# A nanobody against a Parabacteroides DUF6429 protein

A helical glutamate stood out at this site on the DUF6429 domain-containing protein from unclassified Parabacteroides: both CDR1 and CDR2 of the starting nanobody reached it.

Target sequence, possibly one domain of the protein: MKTIDEVKRDLTLILLYLNSWEEQAHVPYRRSWKGYDFDDIDKLIEQEFISGKHTSKSISFYEEGIAKAKELAKEYGIEV

Starting nanobody: EVQLVESGGGLVQAGGSLRLSCVASGITIGNLQMAWYRQPPGNERDWVATIGRLGTYYADSVKGRFTVSRDNAKNTLYLQMNSLEPEDTATYYCWDLRYDIWGQGTLVTVSS

Here is the predicted structure of the unmutated complex.
């Protein structure tokens, strides 16, 4: 069973993905605007799902972050 | 200081080959997601190839001709370019996703 904090972090990664855009087609390189809890963003960076400087308004997805976001979306019943 | 430095560009005849190098300093590239981009004269910078932990990826225009790889012992990213065409003429840049840094570029000119 996931804790509330774990669920919030899952949903943060899903939202980052759903609101993301591709820099170029066919590349696993997506960016998304920040605007989520700092602790959740920091954890996702620590897990190497996303990358982003503290001073940046956006993050970039790693390959693993995209894959994880899609996996989590399915777990939460979201079609991606 | 984190730097990426490209080299290996030059003048080559159509059908020829070149290998570009991107030497990193101040970071270890072993598991980074990195890419090659190119900027043709008078045009915007276009994506060429990406290497990450899960695989390698190529633009349709270079697939089958270009190969991206890395040598972690030398902290160097490579782009092997075969069957070069005049349309491949551009300044080639390496880029790193984690730090969002670019090299200064290396010019490749392919003559017919």
């Amino acid at each position: 069973m996931k804790t509330i904090d774990e669920v919030k972090r899952d949903l943060t990664l899903i939202l980052l993905y759903l609101n993301s855009w591709e820099e170029q087609a066919h590349v696993p390189y997506r960016r998304s605007w920040k605007g989520y809890d700092f602790d959740d963003i920091d954890k996702l960076i620590e897990q190497e799902f996303i990358s982003g400087k503290h001073t940046s308004k956006s993050i970039s997805f790693y390959e693993e972050g995209i894959a994880k976001a899609k996996e989590l979306a399915k777990e939460y019943g979201i079609e991606v | 200081e984190v730097q990426l430095v490209e080299s290996g560009g030059g003048l080559v005849q159509a059908g020829g080959s070149l290998r570009l190098s991107c030497v990193a300093s101040g970071i270890t590239i072993g598991n980074l997601q990195m890419a090659w981009y190119r900027q043709p004269p008078g045009n915007e910078r276009d994506w060429v190839a990406t290497i990450g932990r899960l695989g390698t990826y190529y633009a349709d225009s270079v697939k089958g001709r270009f190969t991206v790889s890395r040598d972690n012992a030398k902290n160097t990213l490579y782009l092997q370019m075969n069957s070069l065409e005049p349309e491949d003429t551009a300044t080639y840049y390496c880029w790193d996703l984690r730090y969002d840094i670019w090299g200064q570029g290396t010019l490749v000119t392919v003559s017919s």

That glutamate was target E63, flanked by Y62 and E64. The site also included a target loop carrying V27, P28 and Y29, and loop residues E48 and S51. Numbering is sequential along each chain, with no antibody scheme. All structures and binding effects are computed, presumably reasonable estimates rather than measurements. Each trial mutated the parent, meaning the best nanobody so far.

## Trial 1: Q33M

Q33 in CDR1 hydrogen-bonded to the target backbone at P28 and E63. With methionine there, the design ranked better and became the parent. M33 lay against target P28, Y29 and E63, so nonpolar contact may have outweighed the lost bonds, although contacts also shifted elsewhere.

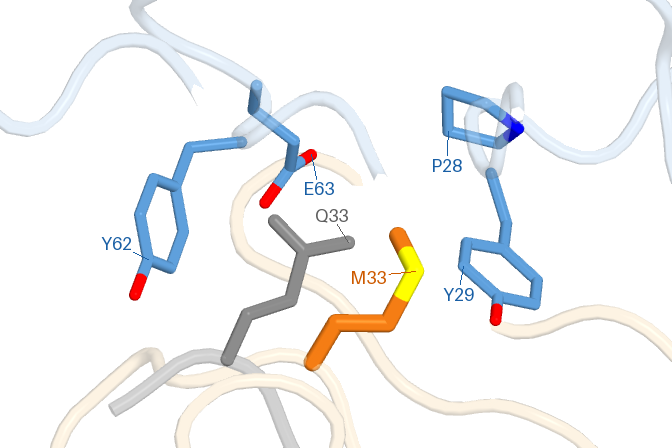
Q33M, with the old side chain in gray, the new one in orange, and target P28, Y29, Y62 and E63 in blue. Each close-up shows one of several predicted models, with close polar atoms joined by dashes; the text counts only contacts that most of the models share.

## Trial 2: L54V

L54 in CDR2, which only grazed target E63, was shortened to valine. Predicted binding was weaker, and leucine stayed. The complex could not be modelled reliably, and leucine's faint contact did not explain the loss.

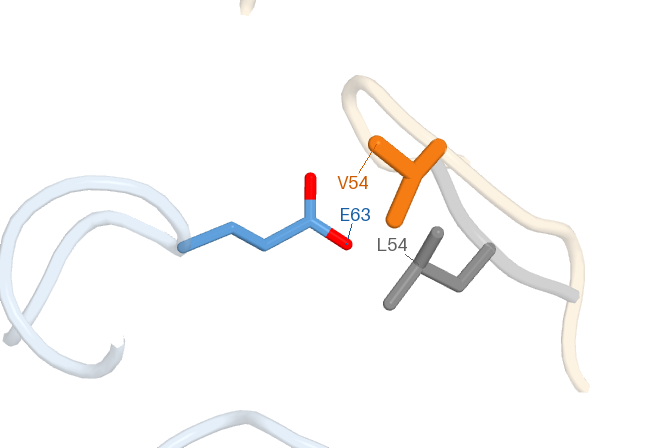
L54V beside target E63.

## Trial 3: T50Y, R53I and L54T

These mutations all fell in CDR2. T50 touched target V27, L54 brushed target E63, and R53 made a backbone hydrogen bond to E63 and a salt bridge with target E64. The modelled interaction got stronger, and all three were carried forward.

Y50 spread over target V27, P28 and Y29, hydrogen-bonding to the P28 backbone and to E63. I53 kept the backbone bond and rested against E63 and E64, while T54 bonded to E63 through both backbone and side chain. The new hydroxyls plausibly suited the glutamate, but this trial could not apportion the credit.

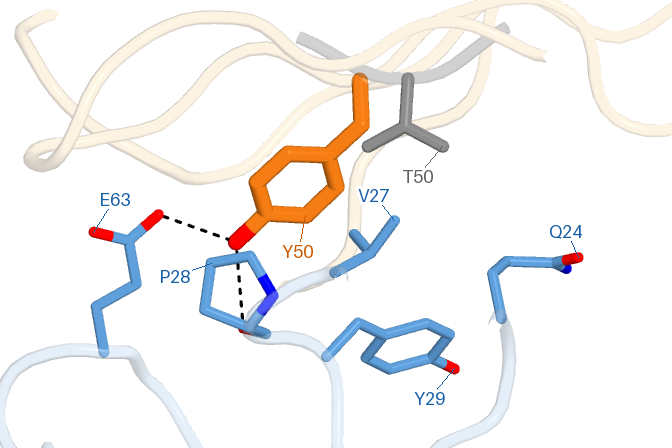
T50Y among target Q24, V27, P28, Y29 and E63.

## Trial 4: M33Y, T54H and L97H

Each CDR received a ring. M33 had touched target Y62 and E63, T54 had bonded to E63, and L97 had leaned on target Y29 and Y62. The combination ranked far worse and was dropped. No dependable binding geometry emerged. Crowding was a possible cause, but no single mutation could be blamed.

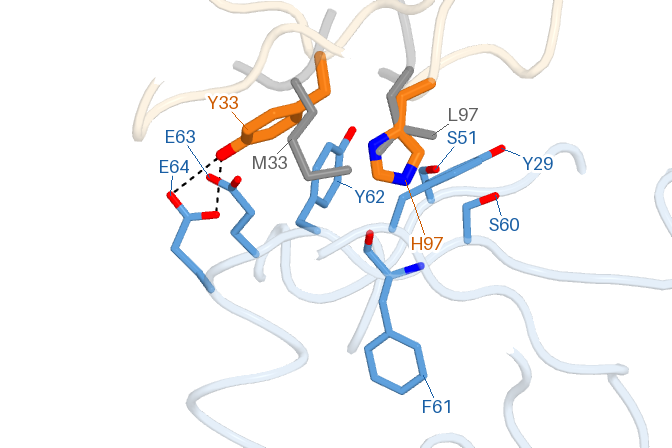
L97H and M33Y with target residues including Y29, S60, Y62 and E63.

## Trial 5: T54Y

Tyrosine replaced T54, whose backbone and side chain both hydrogen-bonded to target E63. The mutation was predicted to be neutral, and the parent was retained. Y54 kept the backbone bond, and its side chain bonded to target E64 instead, apparently trading one hydroxyl-to-glutamate interaction for another.

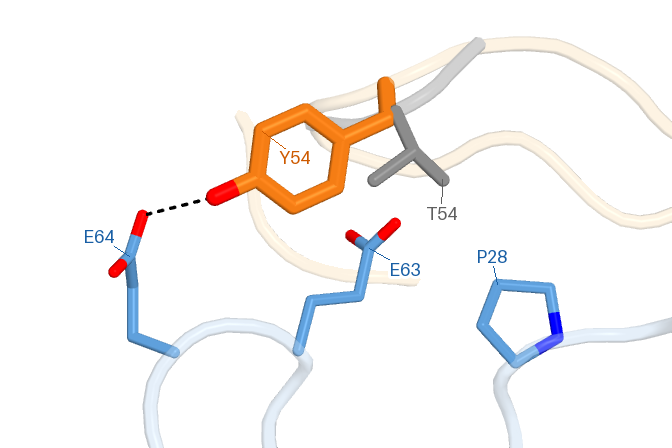
T54Y near target P28, E63 and E64.

## Trial 6: T54D

The same threonine, bonded to target E63, was changed to aspartate. The modelled interaction got weaker, so T54 remained. D54 lost the hydrogen bonds and hardly reached E63. Its carboxylate, unable to donate a hydrogen bond, was probably repelled by target E63 and E64.

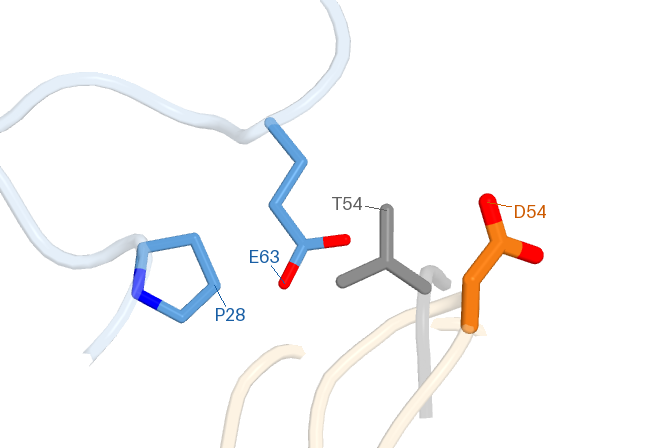
T54D with target P28 and E63.

## Trial 7: Y50I

Y50 covered target V27, P28 and Y29 and bonded to the P28 backbone and E63. Isoleucine in its place ranked worse and was not kept. I50 reached only V27, and a new hydrogen bond from nanobody W47 to target Q24 did not compensate. The position seemed to need tyrosine's reach or hydroxyl, beyond simple hydrophobicity.

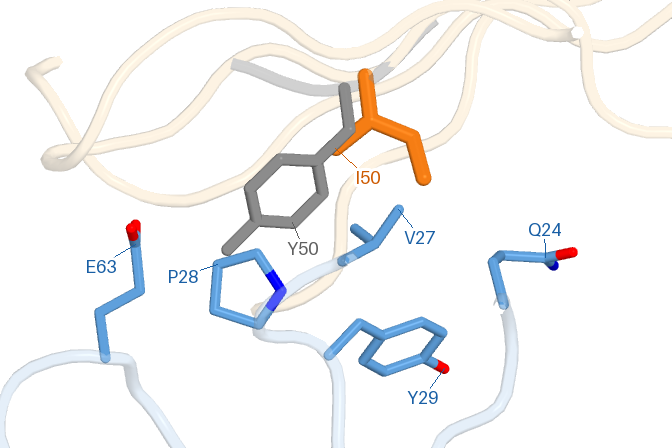
Y50I among target Q24, V27, P28, Y29 and E63.

## Trial 8: W95T

W95 in CDR3, which lay against target Y29, became threonine. This was predicted to be deleterious, and tryptophan stayed. T95 made no consistent target contact. Nanobody M33 also lost touch with target E63, and nanobody L97 with target Y62, suggesting that the large indole supported its neighbours too.

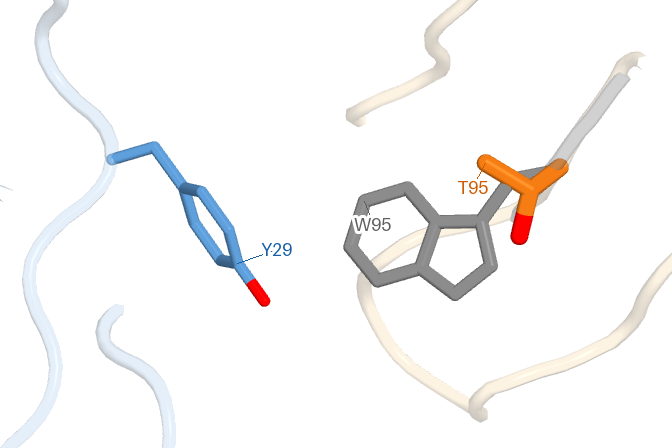
W95T beside target Y29.

## Trial 9: R98K

R98 in CDR3 formed a salt bridge with target E48, made a backbone hydrogen bond to target S51 and touched target Y62. Predicted binding was stronger with lysine, which entered the parent. K98 made the same interactions, so the contacts did not explain the gain.

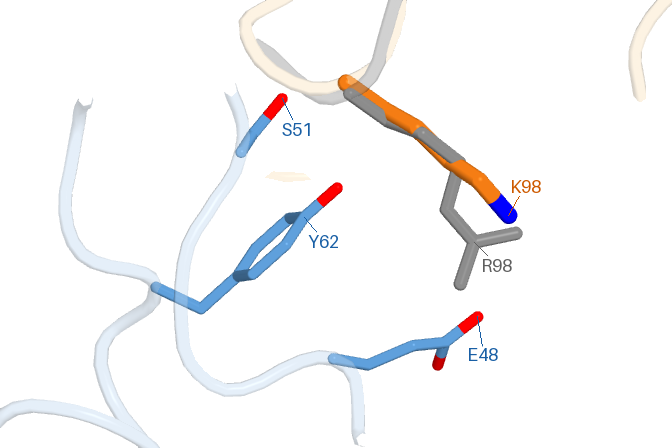
R98K with target E48, S51 and Y62.

## Trial 10: T54V

Valine put a methyl in place of the T54 hydroxyl that bonded to target E63. The design ranked far worse and was discarded. V54 kept only the backbone bond, while nanobody Y50 lost its hold on E63 and its bond to the target P28 backbone. Since valine and threonine are similar in shape, the hydroxyl probably helped organize this wider network.

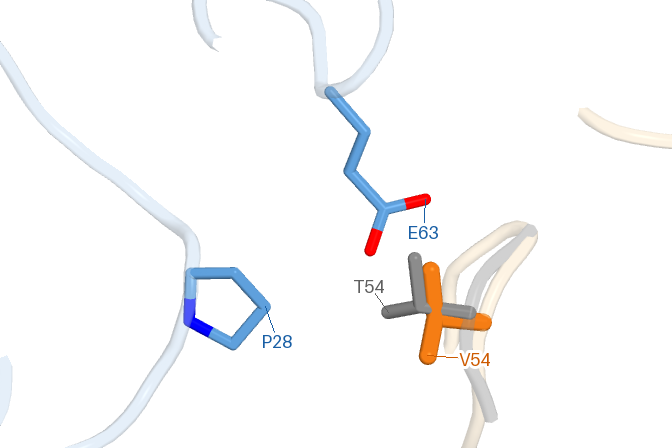
T54V near target P28 and E63.

## Trial 11: D100E

D100 in CDR3, in marginal contact with target K53, was lengthened to glutamate. Predicted binding was essentially unchanged, and D100 stayed. E100 skimmed target S51, G52, K53 and S60, while nanobody Y50 lost its packing against target E63. The extra reach brought no salt bridge, which may be why it added nothing.

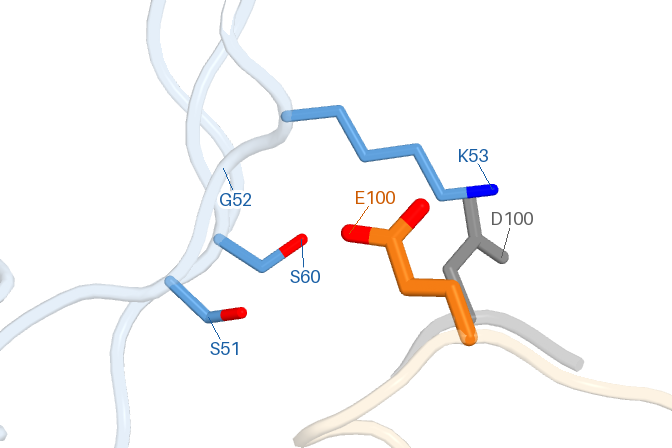
D100E alongside target S51, G52, K53 and S60.

## Trial 12: Y57Q

Glutamine replaced Y57, a CDR2 residue resting on target V27 and P28. The modelled interaction got much weaker, and the parent stood. The nanobody could no longer be placed with confidence. A flexible amide was probably a poor substitute for an aromatic face against valine and proline.

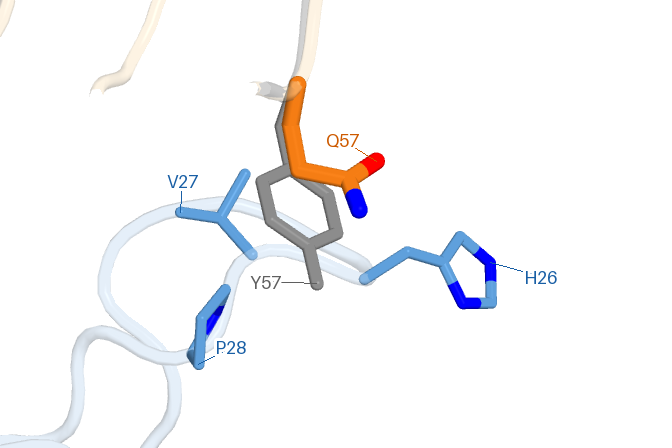
Y57Q by target H26, V27 and P28.

## Trial 13: I53R

I53, which lay against target E63 and E64 and made a backbone bond to E63, reverted to arginine. The reversion ranked worse, so isoleucine was kept. R53 regained the salt bridge with E64, but nanobody Y50 lost its bond to the target P28 backbone and its packing against E63. The charge pair apparently did not repay that disturbance.

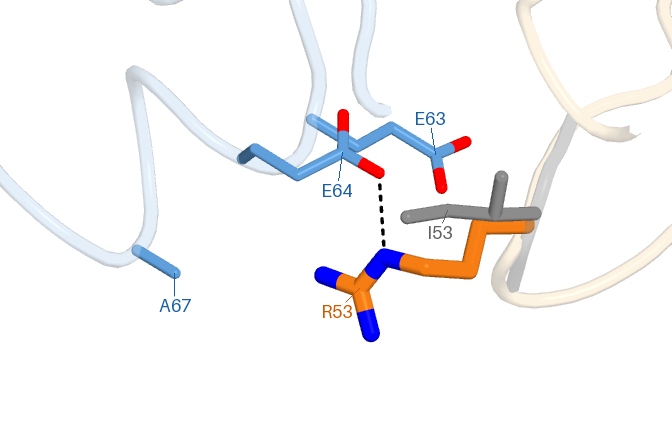
I53R with target E63, E64 and A67.

## Trial 14: L97S

L97 in CDR3 nestled among target Y29, S60 and Y62. Serine there was predicted to be deleterious and was not adopted. S97 only brushed target Y29, S51 and S60. Other contacts rearranged, with nanobody Y50 leaving target P28 and gaining target Q24. Leucine's nonpolar bulk likely filled a space that serine could not.

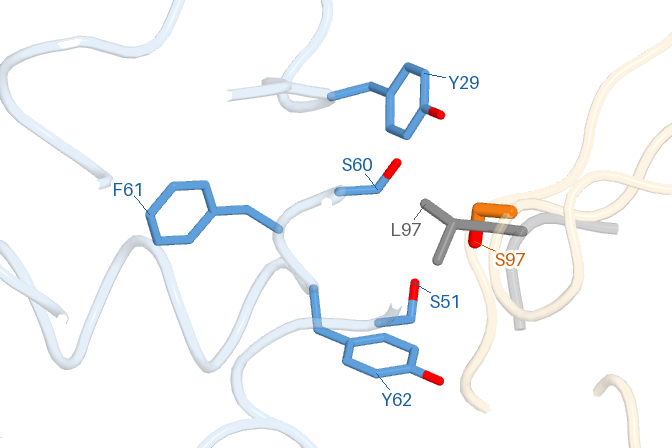
L97S among target Y29, S51, S60, F61 and Y62.

## Trial 15: G52S, Y57R and W95E

Before these mutations, G52 in CDR2 lightly touched target E63, Y57 covered target V27 and P28, and W95 met target Y29. Predicted binding was much weaker, and none was kept. The model found no convincing arrangement of the complex. Replacing two aromatic contacts with charges was a plausible cause, though the individual effects could not be separated.

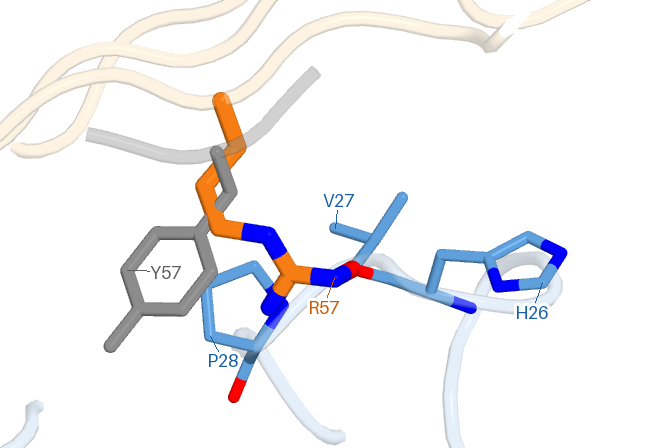
Y57R by target H26, V27 and P28.

## Trial 16: D100W

Tryptophan replaced D100, which scarcely reached target K53. The variant ranked worse, leaving the parent in place. W100 hydrogen-bonded to target S51 and contacted target G52, K53, S56, I59 and S60, and nanobody L97 gained a backbone bond to S51. These additions did not explain the result: a larger footprint was no guarantee of a better prediction.

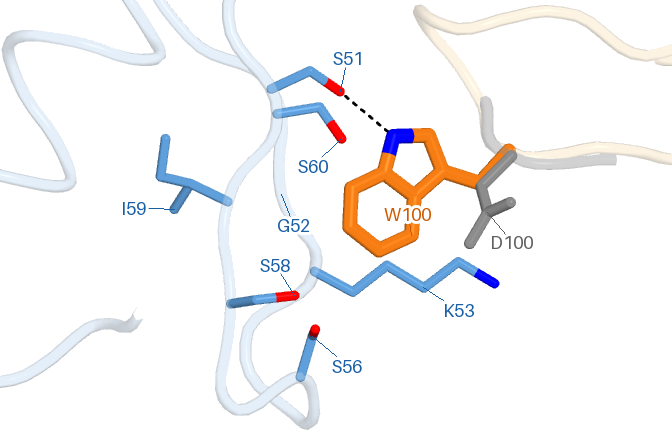
D100W with target S51, G52, K53, S56, S58, I59 and S60.

## Trial 17: Y50H

Y50, which linked the target's V27–Y29 loop to target E63, became histidine. The modelled interaction got weaker, and tyrosine remained. H50 touched V27 and Y29 but bonded to neither the P28 backbone nor E63. As with isoleucine, the side chain was probably too short to span the two segments.

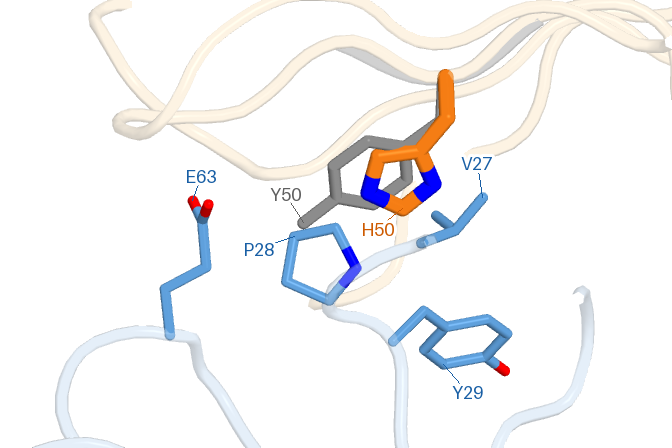
Y50H among target V27, P28, Y29 and E63.

## Trial 18: Y57D

Aspartate took the place of Y57 and its ring contact with target V27 and P28. The mutation was predicted to be strongly deleterious and was rejected. No reliable complex was obtained. Together with Y57Q, this suggested that losing the ring was costly with or without an added charge.

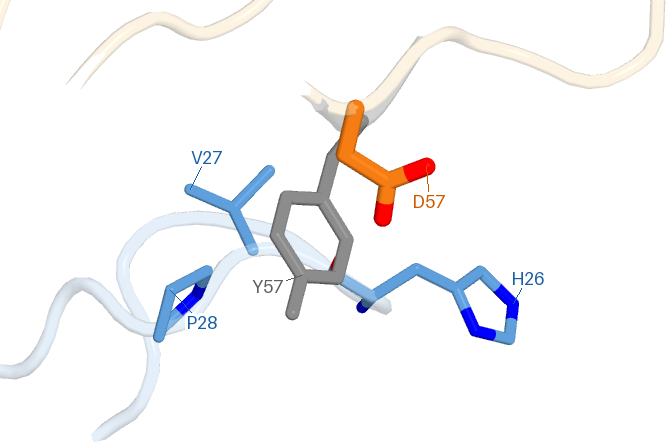
Y57D by target H26, V27 and P28.

## Trial 19: M33Q

M33, by now lying against target Y62 and E63, returned to glutamine. Predicted binding was stronger, and the mutation was kept. Q33 preserved both contacts and added a hydrogen bond to the E63 backbone, although nanobody Y50 lost its packing against E63. The contrast with trial 1 suggested that the intervening mutations had changed what suited this position.

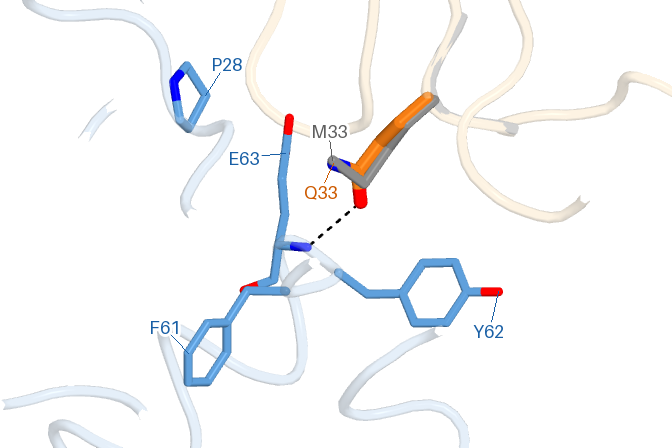
M33Q with target P28, F61, Y62 and E63.

## The best design

Trial 19 gave the overall best sequence: EVQLVESGGGLVQAGGSLRLSCVASGITIGNLQMAWYRQPPGNERDWVAYIGITGTYYADSVKGRFTVSRDNAKNTLYLQMNSLEPEDTATYYCWDLKYDIWGQGTLVTVSS

It differed from the start by T50Y, R53I, L54T and R98K, ranked far better, and had a confidently predicted interface.

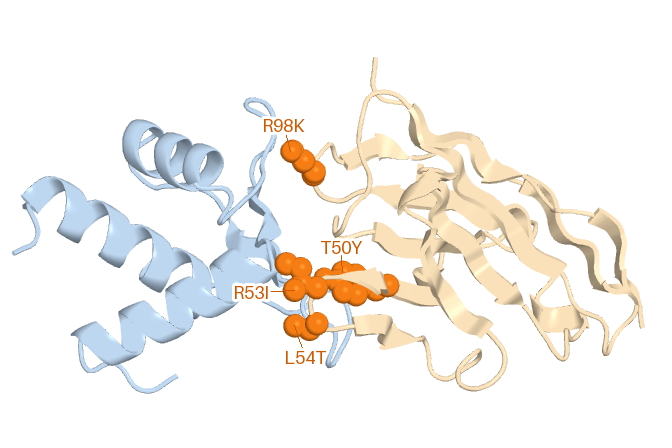
The final complex, with the target pale blue, the nanobody pale orange, and side chains that differ from the start as orange spheres.

## What this target wants from a binder

Around target E63 and E64, the predictions favored uncharged side chains. Nanobody Y50 tied E63 to the target P28 backbone, position 54 did best with a hydroxyl (threonine, or about equally tyrosine), and position 53 preferred isoleucine to a salt-bridging arginine. In that setting, glutamine was favored over methionine at 33.

The target's nonpolar surface called for large aromatic or aliphatic partners: nanobody Y57 on target V27 and P28, W95 on target Y29, and L97 against target Y29 and Y62. Framework W47 also met target Q24 and V27, but was never varied. Opposite target E48, lysine was preferred to arginine at nanobody position 98.

The predictions argued against shorter side chains at nanobody position 50, valine or aspartate at 54, smaller polar replacements at 57, 95 and 97, and tryptophan at 100.